# Designing a minibinder against nascent polypeptide-associated complex protein

Target, nascent polypeptide-associated complex protein: MFPANPNQLKKMMKQMGINMEEIAAEEVIIRTRSEELVFKNPTVTKIAAKGMETFQIVGSYEVIERKPPISEEDVKLIMEQAGVSEEVARKALEEANGDLAEALLKLQE

Starting binder: SPRTVPEQVVNVFKLPDGSWGITAQPAVPLDEIDDEEDDRNIERDFDIVRNGDDVAMPLAANELVYILLAREARDAAQ

Predicted complex (target, then binder):
């Protein structure tokens, strides 16, 4: 078996319906409800195959804790439903990471 | 207080039902990968996605808010 050079491998992958695209990126940010993962100058490859898209990100990253935005509408709803002050409602919502149902459950204890 | 995670290979994928998955593993230098498995590198990436039992399972799909793609960096380079 002779070794395949990189161009032949890439052509074979395209024939199988696998497309790879390198994305020039200065920064990639992945935001979850509780965290941001910040990559500086990572290697990013988009891989598309069989109706699936995958982004492969290679690099080190920083993890930054997020505070979810607090909805004033949710604060008011908690005040009304739990019969608590704005400060109590806001704190409950902050402790529940913005989850209205969790905040209400904690206050009913 | 931010913390730094050593170099990882992070795969972010969108499933056909519209949900998101994420996996992460330490970067492995190419010379530590058996050459006999070069034909399997593509299948290995898909196996990680298909198995779905790696480090991504504690991250519920609804917790991955969004990925900011690098299109703005390419536009800035123009």

Every structure and outcome here comes from computational prediction, with no binding measured.

## The binder's second strand and helices

Problem: Binder Gln8 makes a backbone hydrogen bond to target Gly59 and rests against target Tyr61, while binder Glu43 and Arg71 lack steady contacts. What do Q8S, E43A and R71L do?

Solution: Predicted affinity rises, and this design becomes the current lead. The pose shifts, and Ser8 keeps only the backbone bond. Ala43 and Leu71 make no steady contacts, so the interface does not explain the gain.

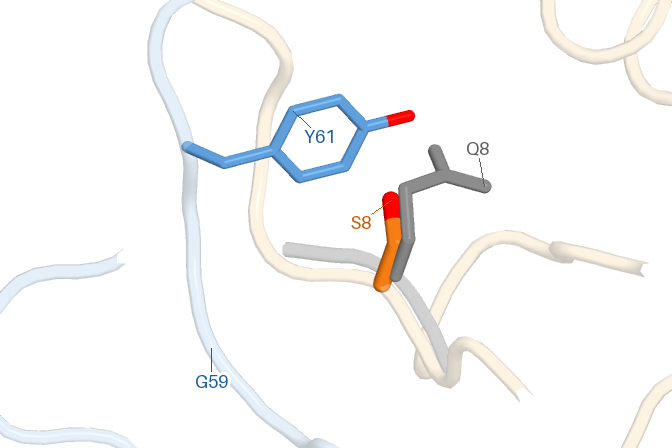
Q8S beside target Gly59 and Tyr61, with the old side chain gray, the new one orange and target residues blue. Here and below, any dashes link polar atoms that lie close in one sampled model; the text goes by what most predictions agree on, which may be fewer bonds.

Problem: Ala56, Pro58 and Leu69, in the binder's second helix, now have no lasting target contact. How do A56P, P58Q and L69M fare?

Solution: The design ranks about level with the current lead, which stays. The pose moves, but none of the replacements engages the target.

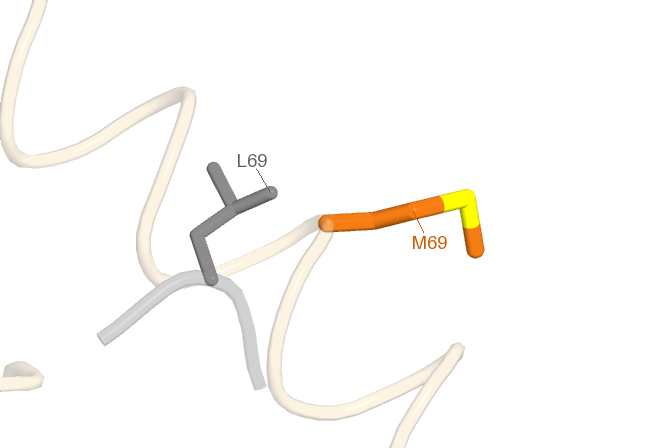
L69M, with the old binder laid onto the new pose.

Problem: Binder Val10 touches target Phe39 and pairs its backbone with target Ile57. Binder Val12 pairs with target Phe55, and binder Arg44 is free of the target. What follows from V10F, V12S and R44E?

Solution: Predicted affinity falls sharply, and no reliable pose emerges. Valine favors strands, so replacing both may unsettle the pairing.

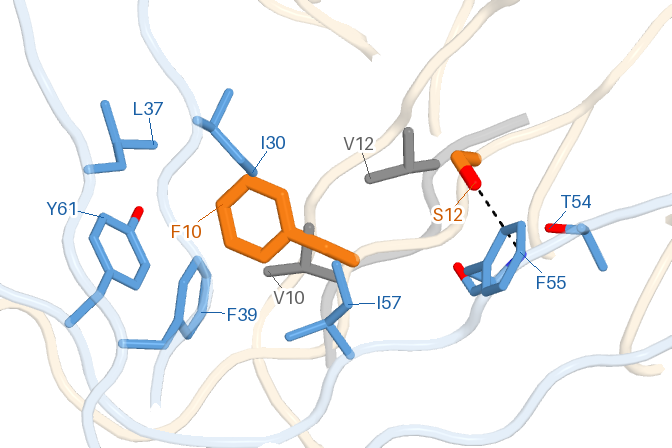
V10F and V12S near target Phe39, Phe55 and Ile57.

Problem: Binder Arg3 lies against target Val63 and bonds to its backbone, binder Ser8 bonds to target Gly59, and binder Leu69 is unengaged. What about R3K, S8N and L69T?

Solution: The design ranks far lower, its placement uncertain. Backbone bonds need no particular side chain, so the old contacts give no clear cause.

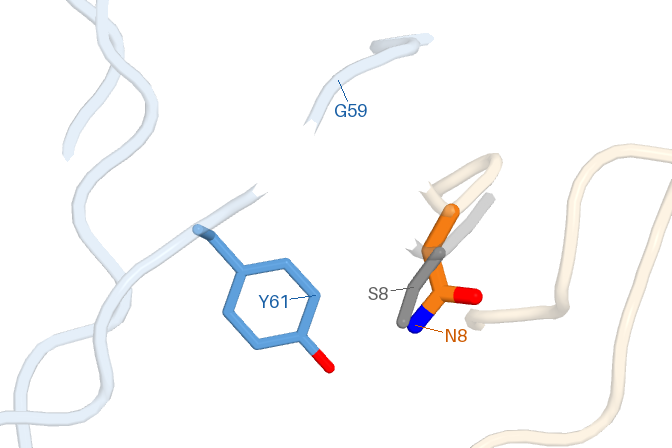
S8N beside target Gly59 and Tyr61.

Problem: Binder Val9 leans on target Gln56 and Val58, binder Val12 pairs with target Phe55, and binder Tyr66 now holds nothing on the target. How do V9T, V12M and Y66M compare?

Solution: A much weaker binder is expected, without a dependable pose. Losing Val12 is again a suspect, though it is not isolated.

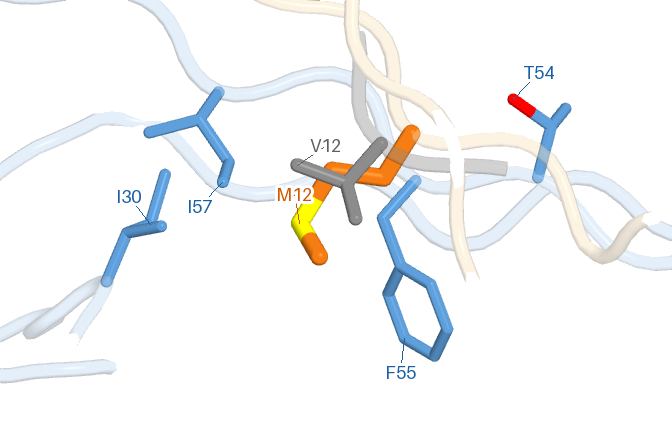
V12M among target Ile30, Thr54, Phe55 and Ile57.

## The binder's N-terminal strands and their surroundings

Problem: Binder Thr4 grazes target Tyr61 and Glu62, while binder Asp47 and Asp75 have no steady partners. What do T4Y, D47Q and D75W bring?

Solution: Predicted affinity is about unchanged, so the current lead remains. In a shifted pose, Tyr4 touches and hydrogen-bonds to target Ser60. A new contact need not mean a better design.

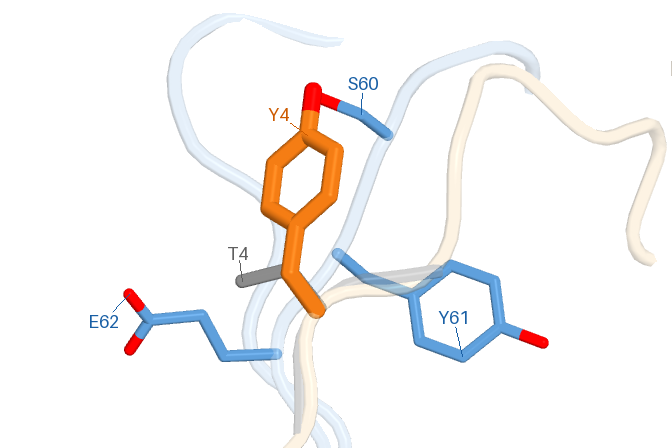
T4Y near target Ser60, Tyr61 and Glu62.

Problem: Binder Phe13 rests on target Thr54, whereas binder Ile42 and Tyr66 lack stable contacts. What happens with F13P, I42A and Y66R?

Solution: The predicted loss is large, and the pose is unresolved. Proline has no backbone NH and fits strands poorly, a plausible cause, though the helix changes could also disturb the fold.

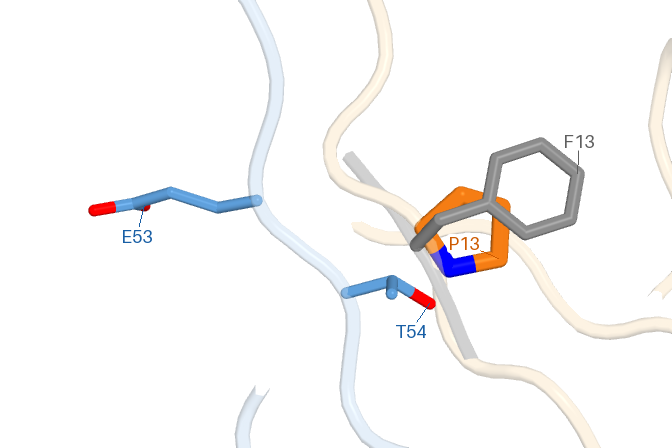
F13P beside target Glu53 and Thr54.

Problem: Binder Val5 pairs with and presses against target Tyr61, and binder Glu7 touches target Val58 and Gly59. Where do V5L and E7R, with Y66F away from the interface, leave the design?

Solution: It is far inferior by the score, with no trustworthy pose. Leucine's different branching or the reversed charge may be responsible, but Y66F cannot be excluded.

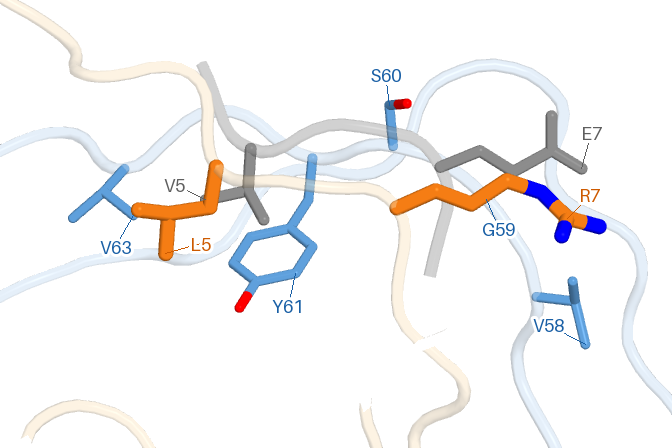
V5L and E7R near target Val58, Gly59 and Tyr61.

Problem: Binder Pro2 brushes target Val63 and Ile64, while binder Arg3 and Val12 pair with target Val63 and Phe55 respectively. What do P2H, R3K and V12Y do?

Solution: Predicted affinity drops steeply, and the binder cannot be placed reliably. Position 12 may need valine's shape, although R3K also appeared in an earlier large loss.

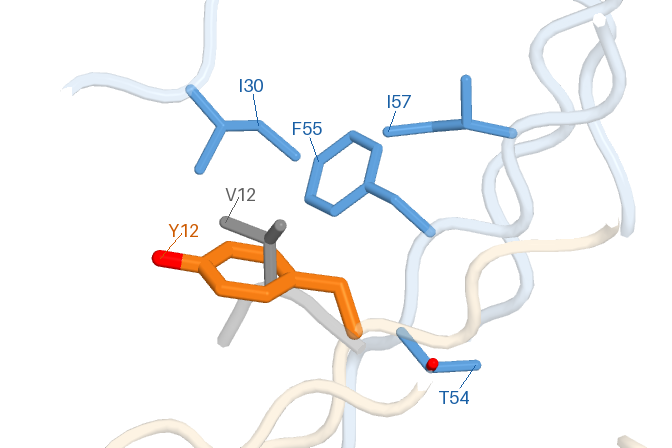
V12Y among target Ile30, Thr54, Phe55 and Ile57.

Problem: Binder Glu7 meets target Val58 and Gly59, binder Val10 meets target Phe39 and Ile57, and binder Tyr66 has no target partner. How do the conservative changes E7D, V10I and Y66F fare?

Solution: The design ranks far lower and lacks a credible pose. As with phenylalanine, isoleucine may be too large at position 10. However, every design changing Glu7 or Tyr66 has also dropped.

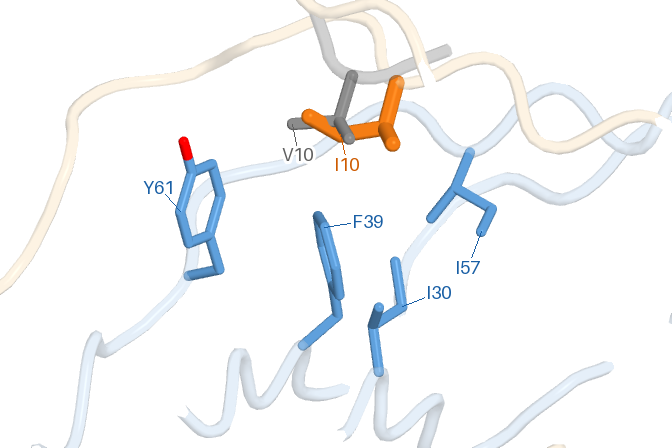
V10I among target Ile30, Phe39, Ile57 and Tyr61.

Problem: Binder Arg3 holds target Val63, while Asp45 and Phe46 in the binder's first helix make no steady contact. What comes of R3S, D45E and F46L?

Solution: A large predicted loss follows, with the pose in doubt. Serine offers little packing surface, but the helix changes may matter too.

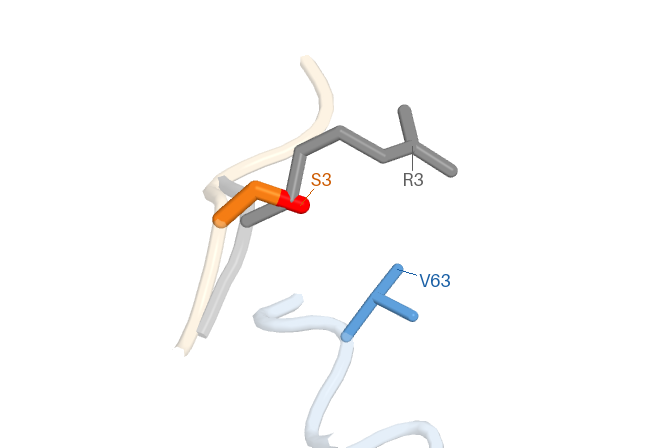
R3S beside target Val63.

Problem: Binder Pro2 skims target Val63 and Ile64, binder Val12 pairs with target Phe55, and binder Glu72 is unengaged. What about P2D, V12E and E72A?

Solution: The design is expected to be a far weaker binder, and no pose is convincing. Small, large and charged replacements of Val12 have all accompanied steep losses, suggesting that its compact, branched shape suits these hydrophobic surroundings.

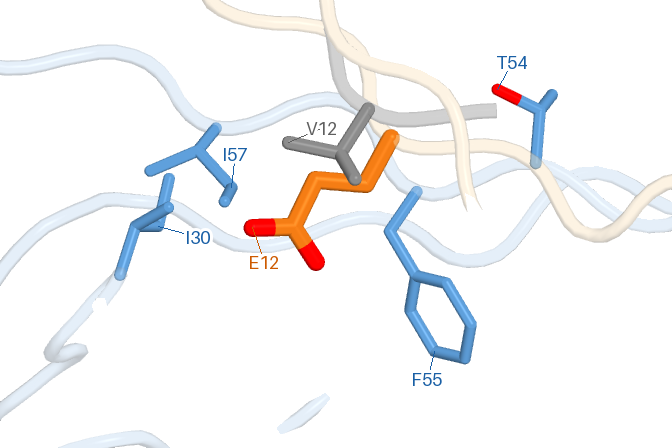
V12E among target Ile30, Thr54, Phe55 and Ile57.

Problem: Binder Arg3 holds target Val63, binder Asn11 touches target Thr54 and hydrogen-bonds to target Gln56, and binder Phe46 has no steady contact. How do R3F, N11S and F46A rank?

Solution: They rank lower. The pose shifts, and Phe3 preserves the old contacts, but Ser11 only grazes the target and binder Val9 leaves target Gln56. Serine may be too short to replace asparagine here.

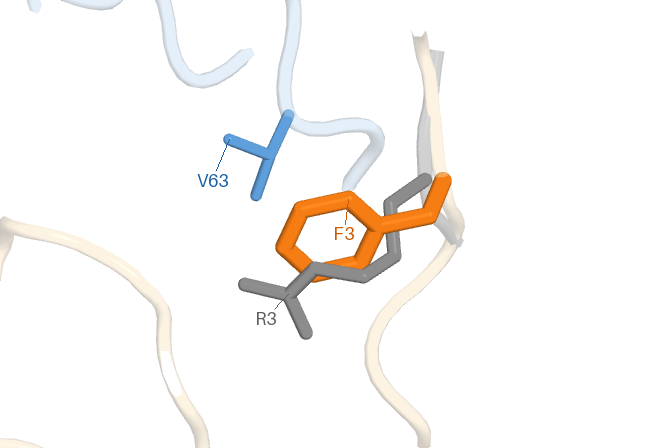
R3F beside target Val63.

## The binder's helices and strand edge

Problem: Binder Thr4 lightly touches target Tyr61 and Glu62, and binder Ile48 and Leu69 lack lasting contacts. What do T4A, I48V and L69Q do?

Solution: Predicted affinity holds roughly steady, and the current lead is kept. Despite a pose shift, Ala4 makes the same faint contact and the others make none, suggesting tolerant positions.

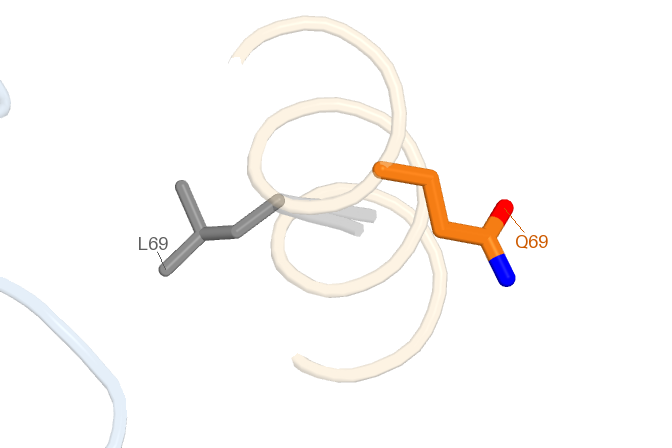
L69Q, with the old binder laid onto the new pose.

Problem: Binder Pro58, Leu69 and Ala70 have no steady hold on the target. What follows from P58Q, L69M and A70Q?

Solution: Predicted affinity rises greatly, making this the current lead. In a new pose, Gln58 meets target Met52 and Thr54, Met69 meets target Val58, and binder Phe46 settles against target Leu9, Met12 and Met13. Binder Asn11 and Phe13 lose their packing against target Thr54, and Gln70 has no steady contact.

Removing a proline may regularize the helix and help bury hydrophobic target surface. Yet P58Q and L69M brought no gain alongside A56P, so either that proline masked their benefit or A70Q contributes.

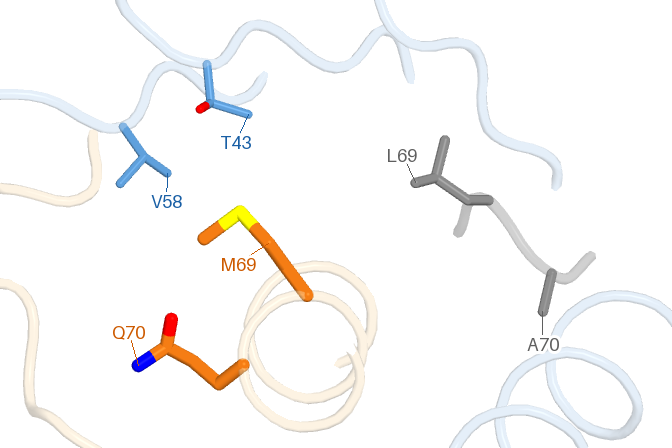
L69M and A70Q with target Thr43 and Val58, the old binder laid onto the new pose.

Problem: Binder Arg3 holds target Val63, binder Val9 touches target Gln56 and Val58, and binder Asp38 is unengaged. How do R3Y, V9Q and D38M compare?

Solution: The score is similar, and the changes are not kept. Tyr3 retains the contacts, Gln9 touches only target Gln56, and binder Asn11 loses its hydrogen bond there. That bond appears dispensable in this pose.

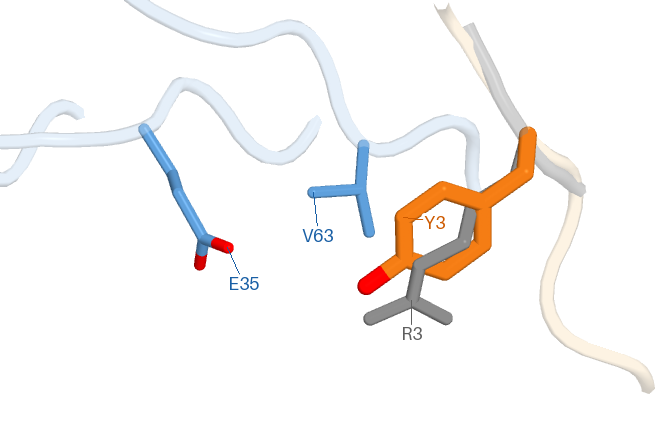
R3Y near target Glu35 and Val63.

Problem: Binder Val9 contacts target Gln56 and Val58, binder Phe13 grazes target Thr54, and binder Ala61 touches target Ile18. What do V9I, F13Y and A61T bring?

Solution: The design ranks about the same, leaving the current lead in place. Ile9 keeps only target Gln56, while Tyr13 and Thr61 keep their partners. Binder Val49 leaves target Ile18, and binder Asn62 loses its bond to target Phe55, apparently at little cost.

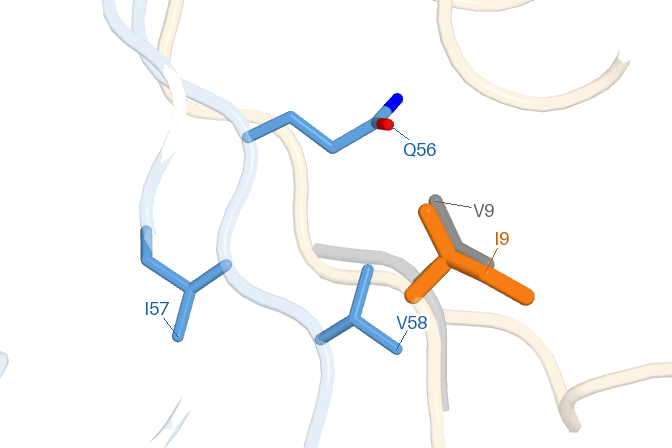
V9I beside target Gln56, Ile57 and Val58.

Problem: Binder Arg3 holds target Val63, binder Ile42 touches target Phe2 and Leu9, and binder Met69 touches target Val58. What happens with R3G, I42M and M69G?

Solution: Predicted affinity falls. Met42 keeps its partners, but Gly3 retains only the backbone bond and Gly69 loses contact. Binder Asn62 again releases target Phe55. Lost packing and glycine's flexibility probably outweigh the contacts gained by binder Thr4 and Phe13.

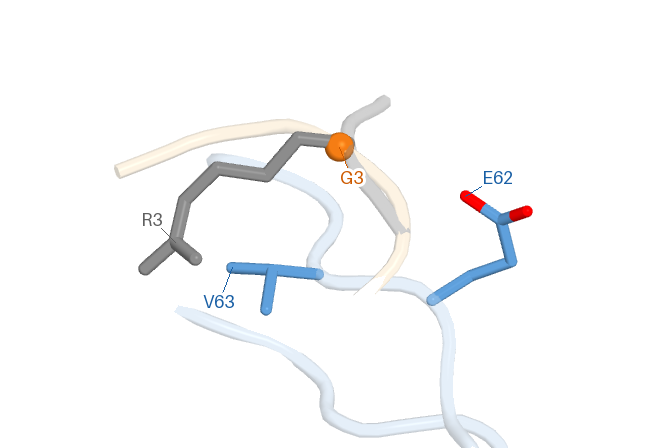
R3G near target Glu62 and Val63.

Problem: Binder Phe46 nestles among target Leu9, Met12, Met13 and Met16. Binder Arg50 touches target Met16, and binder Asp75 touches target Pro6. How do F46N, R50N and D75S fare?

Solution: The predicted loss is large. Neither asparagine holds the target, Ser75 only skims it, and binder Asn62 loses its bond to target Phe55. Short polar side chains probably cannot cover this methionine-rich surface.

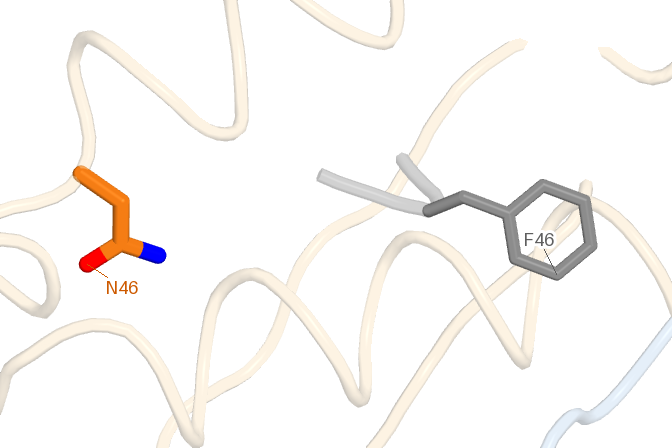
F46N, with the old binder laid onto the new pose.

## What the target asks of a binder

The best design carries Q8S, E43A, P58Q, L69M, A70Q and R71L. It ranks far above the start, with a confidently predicted interface.

Final binder: SPRTVPESVVNVFKLPDGSWGITAQPAVPLDEIDDEEDDRNIARDFDIVRNGDDVAMQLAANELVYILMQLEARDAAQ

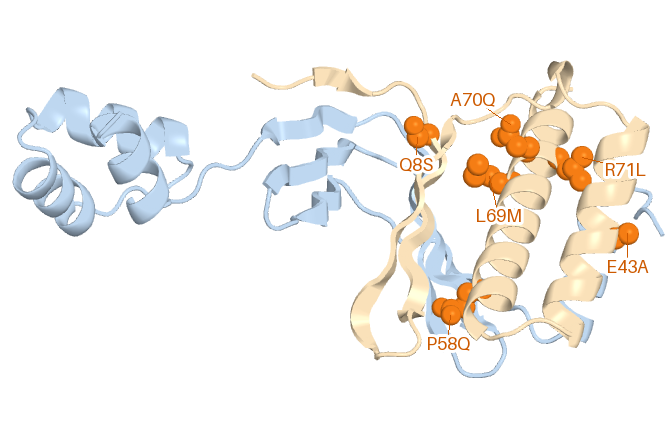
The final complex, with the target pale blue, the binder pale orange and changed side chains as orange spheres.

The predictions favor backbone pairing from binder positions 3, 5, 8, 10 and 12 to target Val63, Tyr61, Gly59, Ile57 and Phe55. They favor keeping valine at 5, 10 and 12, while position 3 accepts arginine or tyrosine and positions 4 and 9 allow some variety.

They also favor hydrophobic cover for the target's N-terminal region, supplied by binder Ile42, Phe46, Val49, Leu64, Val65, Leu68 and Leu71. Binder Gln58 and Met69 reach the target's strands, and binder Glu72 forms a salt bridge with target Lys10.

The modelled losses argue against proline in the pairing strand, glycine at packing positions and short polar residues facing the target's methionines. Because the changes came in groups, each single-position preference remains an inference.